Client: My target is a UrcA family protein from Sinirhodobacter populi: MAAVRHIAGLVLPALLASGMARAQDAAPEPPKEEIAYLGIETRMIDPELVEMRAALKGGASDEAITAYLRCAVAQYALIRGMDTARQIRTVVSERFGKWTGEAVYMIGKGHPRGFDRVEAQEMVGECAVKGIPTV

My starting design is a 90-residue minibinder: QSEEKVVEKFIEYFKKNHPKFAKKFEENALKKFPNIFKEKDSFLEALQDFLSKGKGGATKKVVFNVEIFEENLDALLKVLLLDTEKFLKQ

Folding the sequences together gives this model.
Amino acid sequence: MAAVRHIAGLVLPALLASGMARAQDAAPEPPKEEIAYLGIETRMIDPELVEMRAALKGGASDEAITAYLRCAVAQYALIRGMDTARQIRTVVSERFGKWTGEAVYMIGKGHPRGFDRVEAQEMVGECAVKGIPTV
Amino acid sequence: QSEEKVVEKFIEYFKKNHPKFAKKFEENALKKFPNIFKEKDSFLEALQDFLSKGKGGATKKVVFNVEIFEENLDALLKVLLLDTEKFLKQ
């Protein structure tokens, strides 16, 4: 009786297929390949000041180029044996869908509290999850 | 050490090294930002406005970190001088 009713569940297999299809269709995340990362240039201004220059295509706002710069300086800070960076000045330019960013950071250890502080180890981990390249 | 000291050093440097720019900057800044020497944000806003001029159809936005103005004046001054010299060479 129950098995026969679950045979009338030819509807049930269709429902399962529907559920499976719906679950499978719900998986895609926005991929990083929609943004073309064009590279990072690094220039040391002095032992604690670094300028990061980055370019990308496909960003909808300055948020993508800013994230790219933060990822770059986080890795750079770790390479220098430091653990934090703080932005001093950022320049963002856009022309025909190409974003360029130039940011000056002060790198160091144990920076005081403040807004826009980059904690280098944590940021590199976040960048890896988001698929944003580093230096 | 004070914000006024940074503004004074910036102006002195450019009066000596780029007097036409210094005159033009002071004239434009005082028209738009009459409290440029009394308010820390007015000086940075005036300079951001001056430096944010795009070229060749590009948009350009320059933003200085106001909190670093309070925390590390020497680093800020160095960046202000470098950015302005770069702008003047274009």

Where does it sit?

Consultant: Binder residues 59 to 65 pair, backbone to backbone, with the target strand running from Ile88 to Glu94. Two binder helices cover the target's Leu49 and Ile88 and form salt bridges with its Asp46, Arg86, Arg89 and Glu102. All structures and binding outcomes here are computed predictions, not measurements. Each mutant is compared with the template, the best design so far.

Client: Is binding lower or higher after V63Q+F64L+E71S? Binder Val63 pairs with target Thr90, while the binder's Phe64 and Glu71 meet target Arg89 and Arg86.

Consultant: Much lower, by prediction. The first two positions keep their partners, but binder Ser71 hardly reaches target Arg86. Losing that salt bridge may contribute.

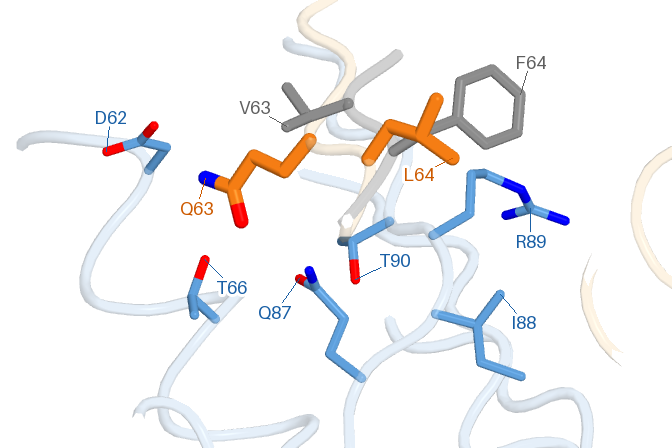
V63Q+F64L near target Arg89 and Thr90, with old side chains gray, new ones orange and target residues blue. Only one of the repeated predictions is pictured each time, with dashes for its possible hydrogen bonds; some don't hold up in repeat predictions, and the text doesn't count them.

Client: What's V63Q+N65Q+E71V likely to do? It changes two of the same positions, plus binder Asn65, which hydrogen-bonds to the target backbone at Gln87 and Ile88.

Consultant: Likely diminish predicted binding greatly. The longer binder Gln65 loses the bond to target Gln87, and uncharged valine cannot bridge to target Arg86. Either could matter.

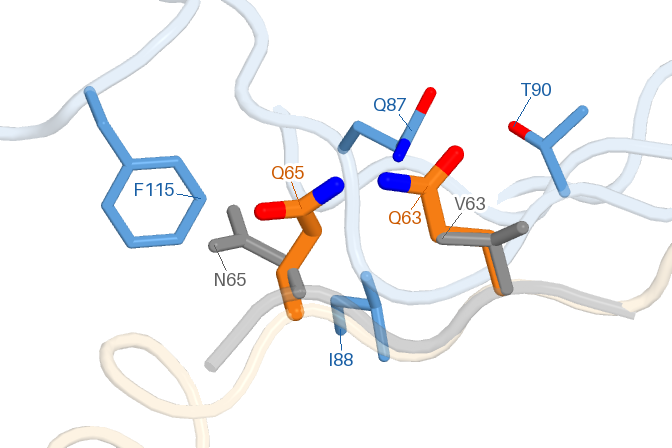
N65Q+V63Q beside target Gln87, Ile88 and Thr90.

Client: Binder Val62 rests against target Arg89 and Val91, and binder Glu67 bonds to the backbone of target Phe115. True or false: V62T+E67D and the template bind about equally?

Consultant: False; the mutant is predicted to bind worse. Threonine keeps valine's contacts, but aspartate loses the hydrogen bond, perhaps because it is shorter.

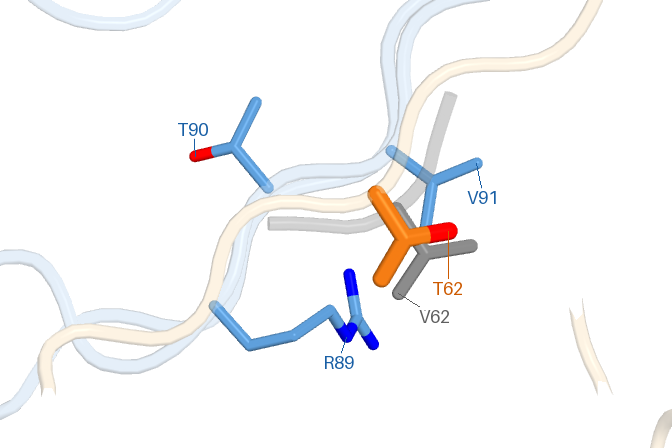
V62T beside target Arg89 and Val91.

Client: Does I68F+E71D+K78R retain, exceed or fall short of the template's binding? The original residues meet target Ile88, Arg86 and Asp46, respectively.

Consultant: It falls short in the prediction. Binder Phe68 additionally reaches target Arg86 and Met106, and binder Arg78 keeps its salt bridge. Binder Asp71 loses contact, which may outweigh the added packing.

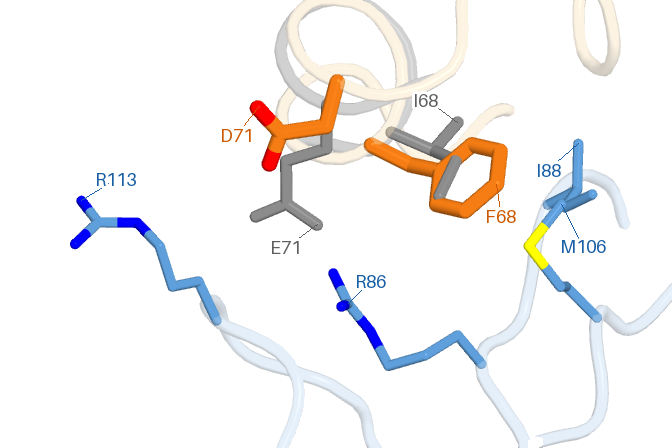
I68F+E71D near target Arg86, Ile88 and Met106.

Client: Is the effect of V6E+E67D on affinity positive, negative or null? Binder Val6 has no stable target contact, while binder Glu67 holds target Phe115.

Consultant: Negative, as modelled. Binder Glu6 stays off the interface, and aspartate again misses the bond to target Phe115, a possible cause.

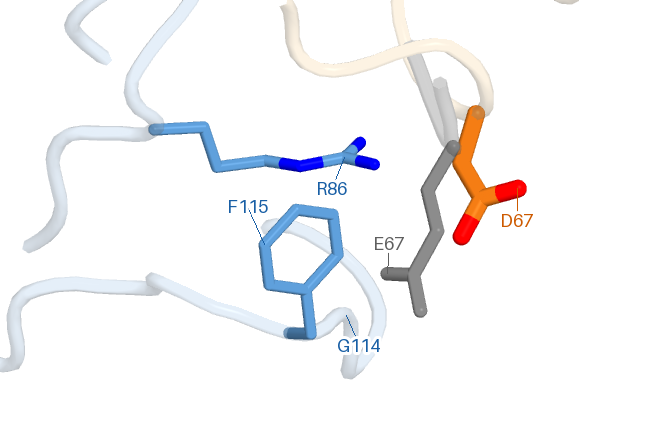
E67D near target Arg86 and Phe115.

Client: Does G56Y+N65H+D83H bind less well than the template? The original residues hydrogen-bond to target Arg95 and Gln87 and bridge to target Arg89.

Consultant: Yes, less well, by prediction. Binder Tyr56 loses contact, His65 loses its bond to target Gln87, and binder His83 trades a salt bridge for a hydrogen bond. The strand pairing also shifts, which may add to the cost.

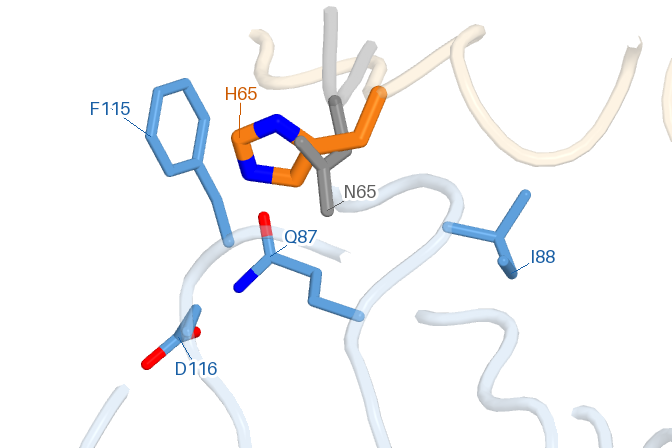
N65H among target Gln87, Ile88 and Phe115.

Client: Is binding lower or higher after D41E+V62T? Binder Asp41 is off the interface, and Val62 touches target Arg89 and Val91.

Consultant: Predicted binding is lower. Neither position changes partners, so the local contacts don't explain it.

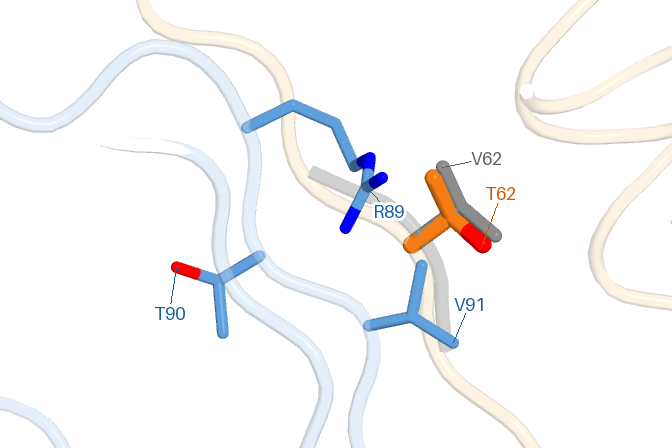
V62T with target Arg89, Thr90 and Val91.

Client: What's G57R+K78E likely to do? Binder Gly57 has no stable partner, and binder Lys78 bridges to target Asp46.

Consultant: Likely diminish modelled binding sharply. The new arginine lies near target Arg95 and the new glutamate near target Asp46, so like charges probably repel at both places.

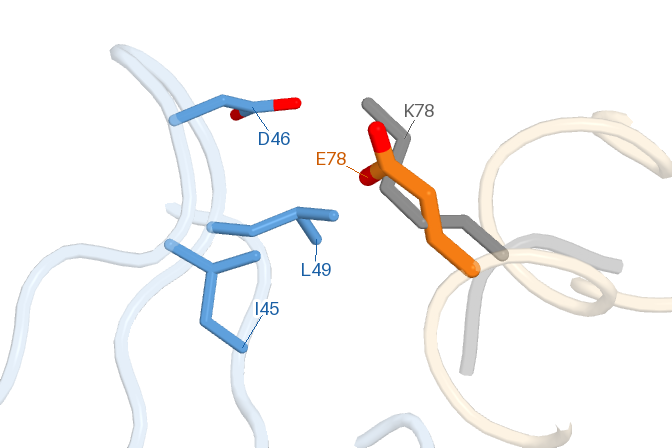
K78E near target Asp46 and Leu49.

Client: True or false: V6E+V62T and the template bind about equally? Binder Val6 is off the interface, and Val62 lies against target Arg89 and Val91.

Consultant: False; it is predicted to bind far better and becomes the template. Both positions keep their contact patterns, but binder Val63 gains a backbone bond to target Gln87, binder Lys78 reaches target Leu49, and binder Val79 moves from target Ile88 to Arg89. The interface may settle differently. Both mutations also occur in losing mutants, so neither earns the credit alone.

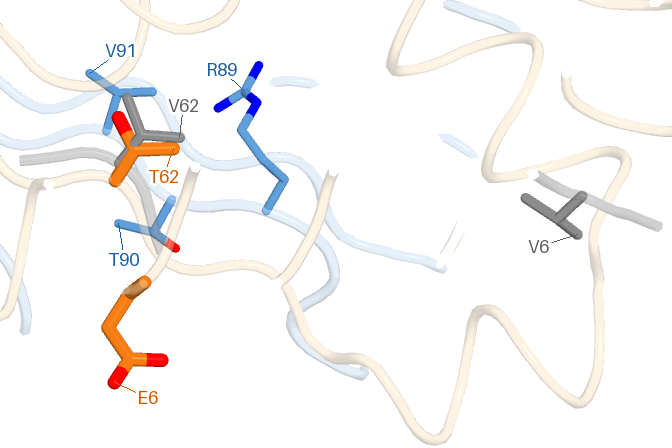
V62T+V6E, with target Arg89, Thr90 and Val91.

Client: In this template, binder Phe69 touches target Ile88, and binder Leu82 touches target Arg43. Does F69T+L82A retain, exceed or fall short of its binding?

Consultant: It is predicted to fall far short. Both smaller side chains largely lose contact, and binder Ile68 leaves target Arg86 and Ile88. Lost hydrophobic packing is the likely cost.

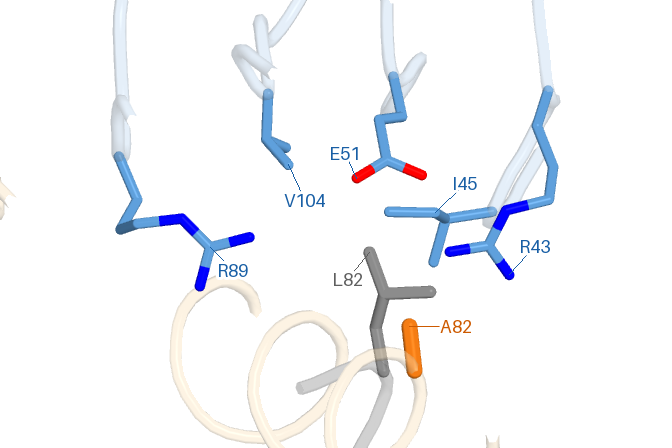
L82A near target Arg43 and Ile45.

Client: Is the effect of K61R+L82V+D83F positive, negative or null? Binder Lys61 and Asp83 bridge to target Asp62 and Arg89, and binder Leu82 leans on target Arg43.

Consultant: Strongly negative for predicted affinity. No reliable bound arrangement emerges, so there are no new contacts to interpret.

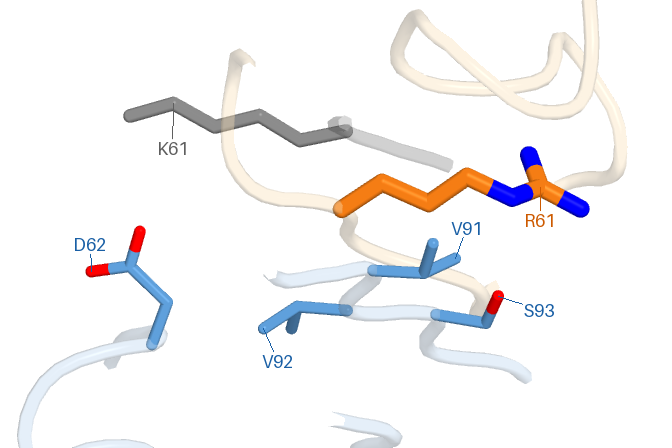
K61R laid onto the template's pose, near target Asp62 and Val92.

Client: Does I68V+L82A+E85Q bind less well? Binder Ile68 covers target Arg86, Ile88 and Met106, while binder Leu82 and Glu85 both engage target Arg43.

Consultant: Yes, far less well in the prediction. Valine misses target Met106, alanine only grazes target Arg43, and glutamine loses the salt bridge there. The losses plausibly add up.

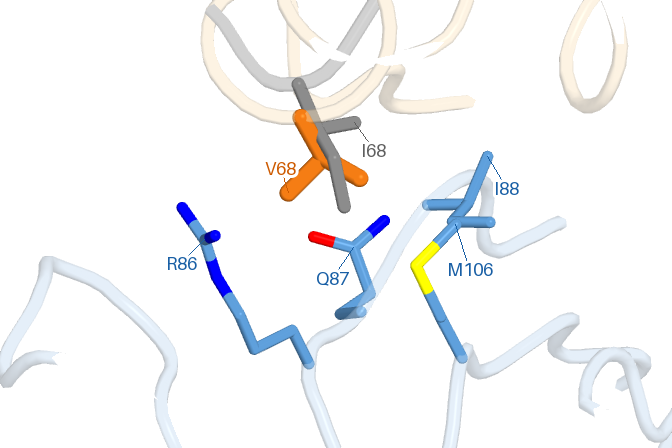
I68V near target Arg86, Ile88 and Met106.

Client: Is binding lower or higher after K61N+E71Y? The original residues bridge to target Asp62 and Arg86.

Consultant: Much lower, as computed. Binder Asn61 keeps its backbone pairing with target Val92, but both salt bridges disappear, suggesting that strand pairing needs support from charges.

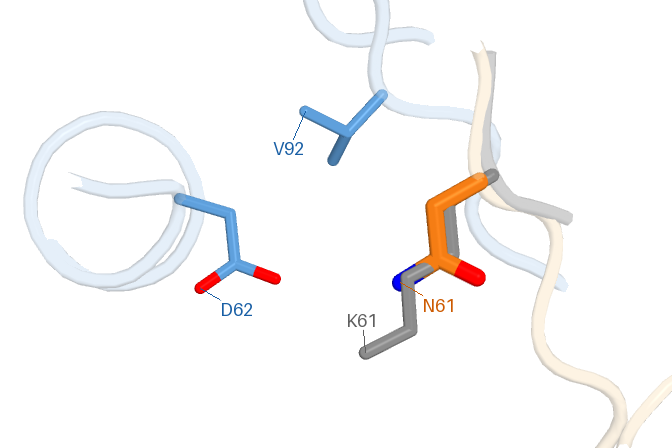
K61N beside target Asp62 and Val92.

Client: What's E26Y+F37P+E67D likely to do? None of these binder residues holds a lasting target contact in this template.

Consultant: Likely enhance predicted binding, so it becomes the template. The new residues make no lasting contacts either, leaving the gain unexplained, although binder Lys86 no longer sits near the like charge of target Arg89. E67D may be tolerated now because the bond to target Phe115 is already gone.

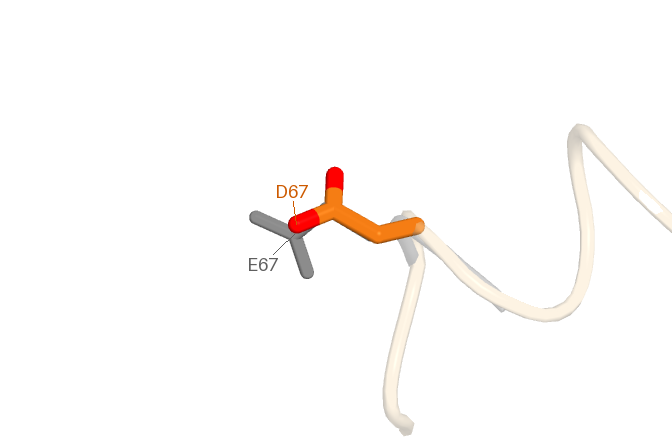
E67D, with no target residue close enough to draw.

Client: True or false: K61T+I68E+L82A and the template bind about equally? Binder Lys61 bridges to target Asp62, binder Ile68 covers target Arg86, Ile88 and Met106, and binder Leu82 covers target Arg43 and Ile45.

Consultant: False; predicted binding is far worse. Binder Glu68 finds target Arg113, but that salt bridge apparently cannot repay the loss of the old bridge and both packing sites.

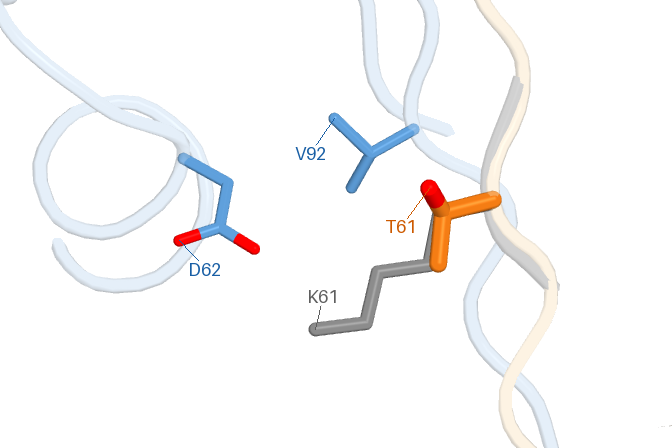
K61T beside target Asp62 and Val92.

Client: Does D83E+E85Y retain, exceed or fall short of the template's binding? The original acids bridge to target Arg89 and Arg43.

Consultant: It falls far short, as modelled. Binder Glu83 keeps its bridge but approaches the negative target Glu51 and Glu102, while binder Tyr85 loses contact. Repulsion and the missing bridge may both count.

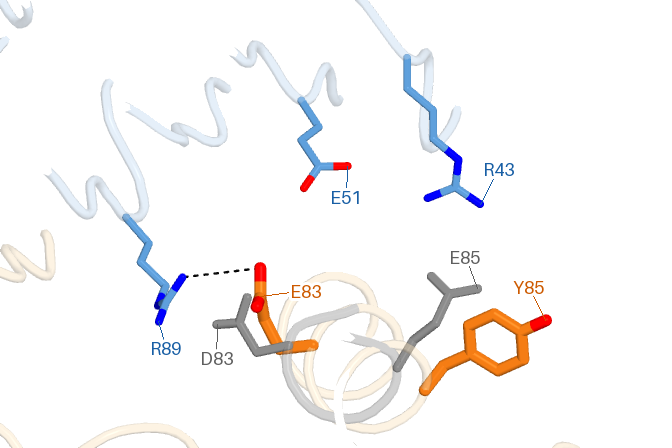
D83E+E85Y near target Arg43, Glu51 and Arg89.

Client: Is the effect of K61L+V63W positive, negative or null? Binder Lys61 holds target Asp62 and Val92, and binder Val63 bonds to target Gln87 and Thr90.

Consultant: Strongly negative, by prediction. Leucine loses both salt bridge and backbone pairing, and tryptophan loses the bond to target Gln87, which probably loosens the strand.

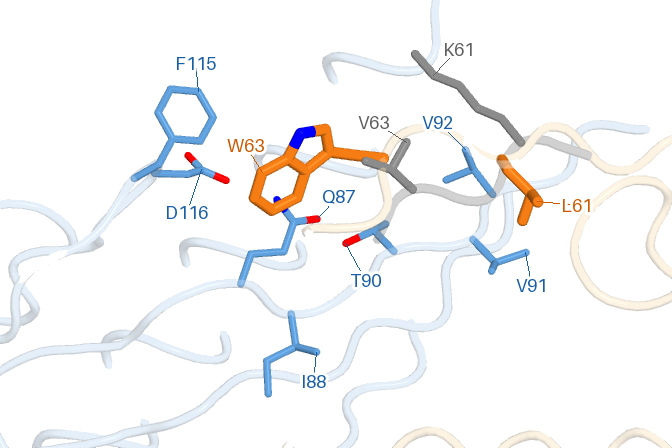
V63W+K61L near target Gln87, Thr90 and Val92.

Client: Which design is best overall?

Consultant: The one carrying V6E+E26Y+F37P+V62T+E67D. It is predicted to bind far better than the start, with a confidently modelled interface: QSEEKEVEKFIEYFKKNHPKFAKKFYENALKKFPNIPKEKDSFLEALQDFLSKGKGGATKKTVFNVDIFEENLDALLKVLLLDTEKFLKQ

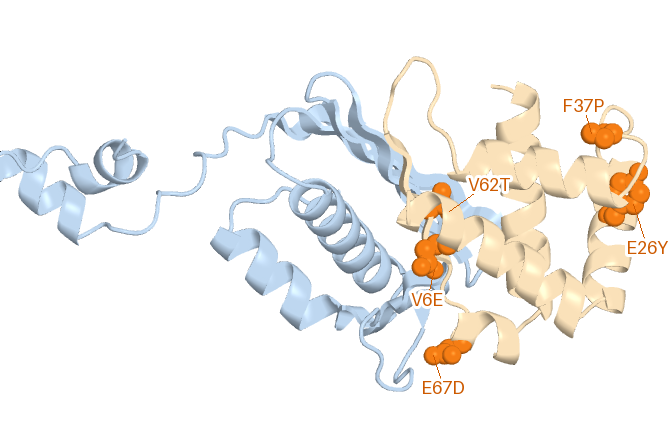
The final complex, with the target pale blue, the binder pale orange and mutated side chains as orange spheres.

Client: What does this target want from a binder?

Consultant: Every mutant combines mutations, so preferences at single positions are inferences. The predictions favor a paired strand, with binder Thr59, Lys61, Val63 and Asn65 facing target Glu94, Val92, Thr90 and Ile88. They also favor substantial hydrophobic side chains: binder Ile68 over target Ile88 and Met106, and binder Leu82 over target Arg43 and Ile45.

Around these, they favor matched charges. Binder Lys61 and Lys78 meet target Asp62 and Asp46, and binder Lys86 meets target Glu51 and Glu102. Binder Glu71, Asp83 and Glu85 meet target Arg86, Arg89 and Arg43.

They disfavor mutants that shrink the hydrophobic residues, disturb the strand pairing, or remove or reverse the paired charges. Length seems to matter too, since a shorter acid at binder position 71 misses its partner, while a longer one at 83 approaches like charges.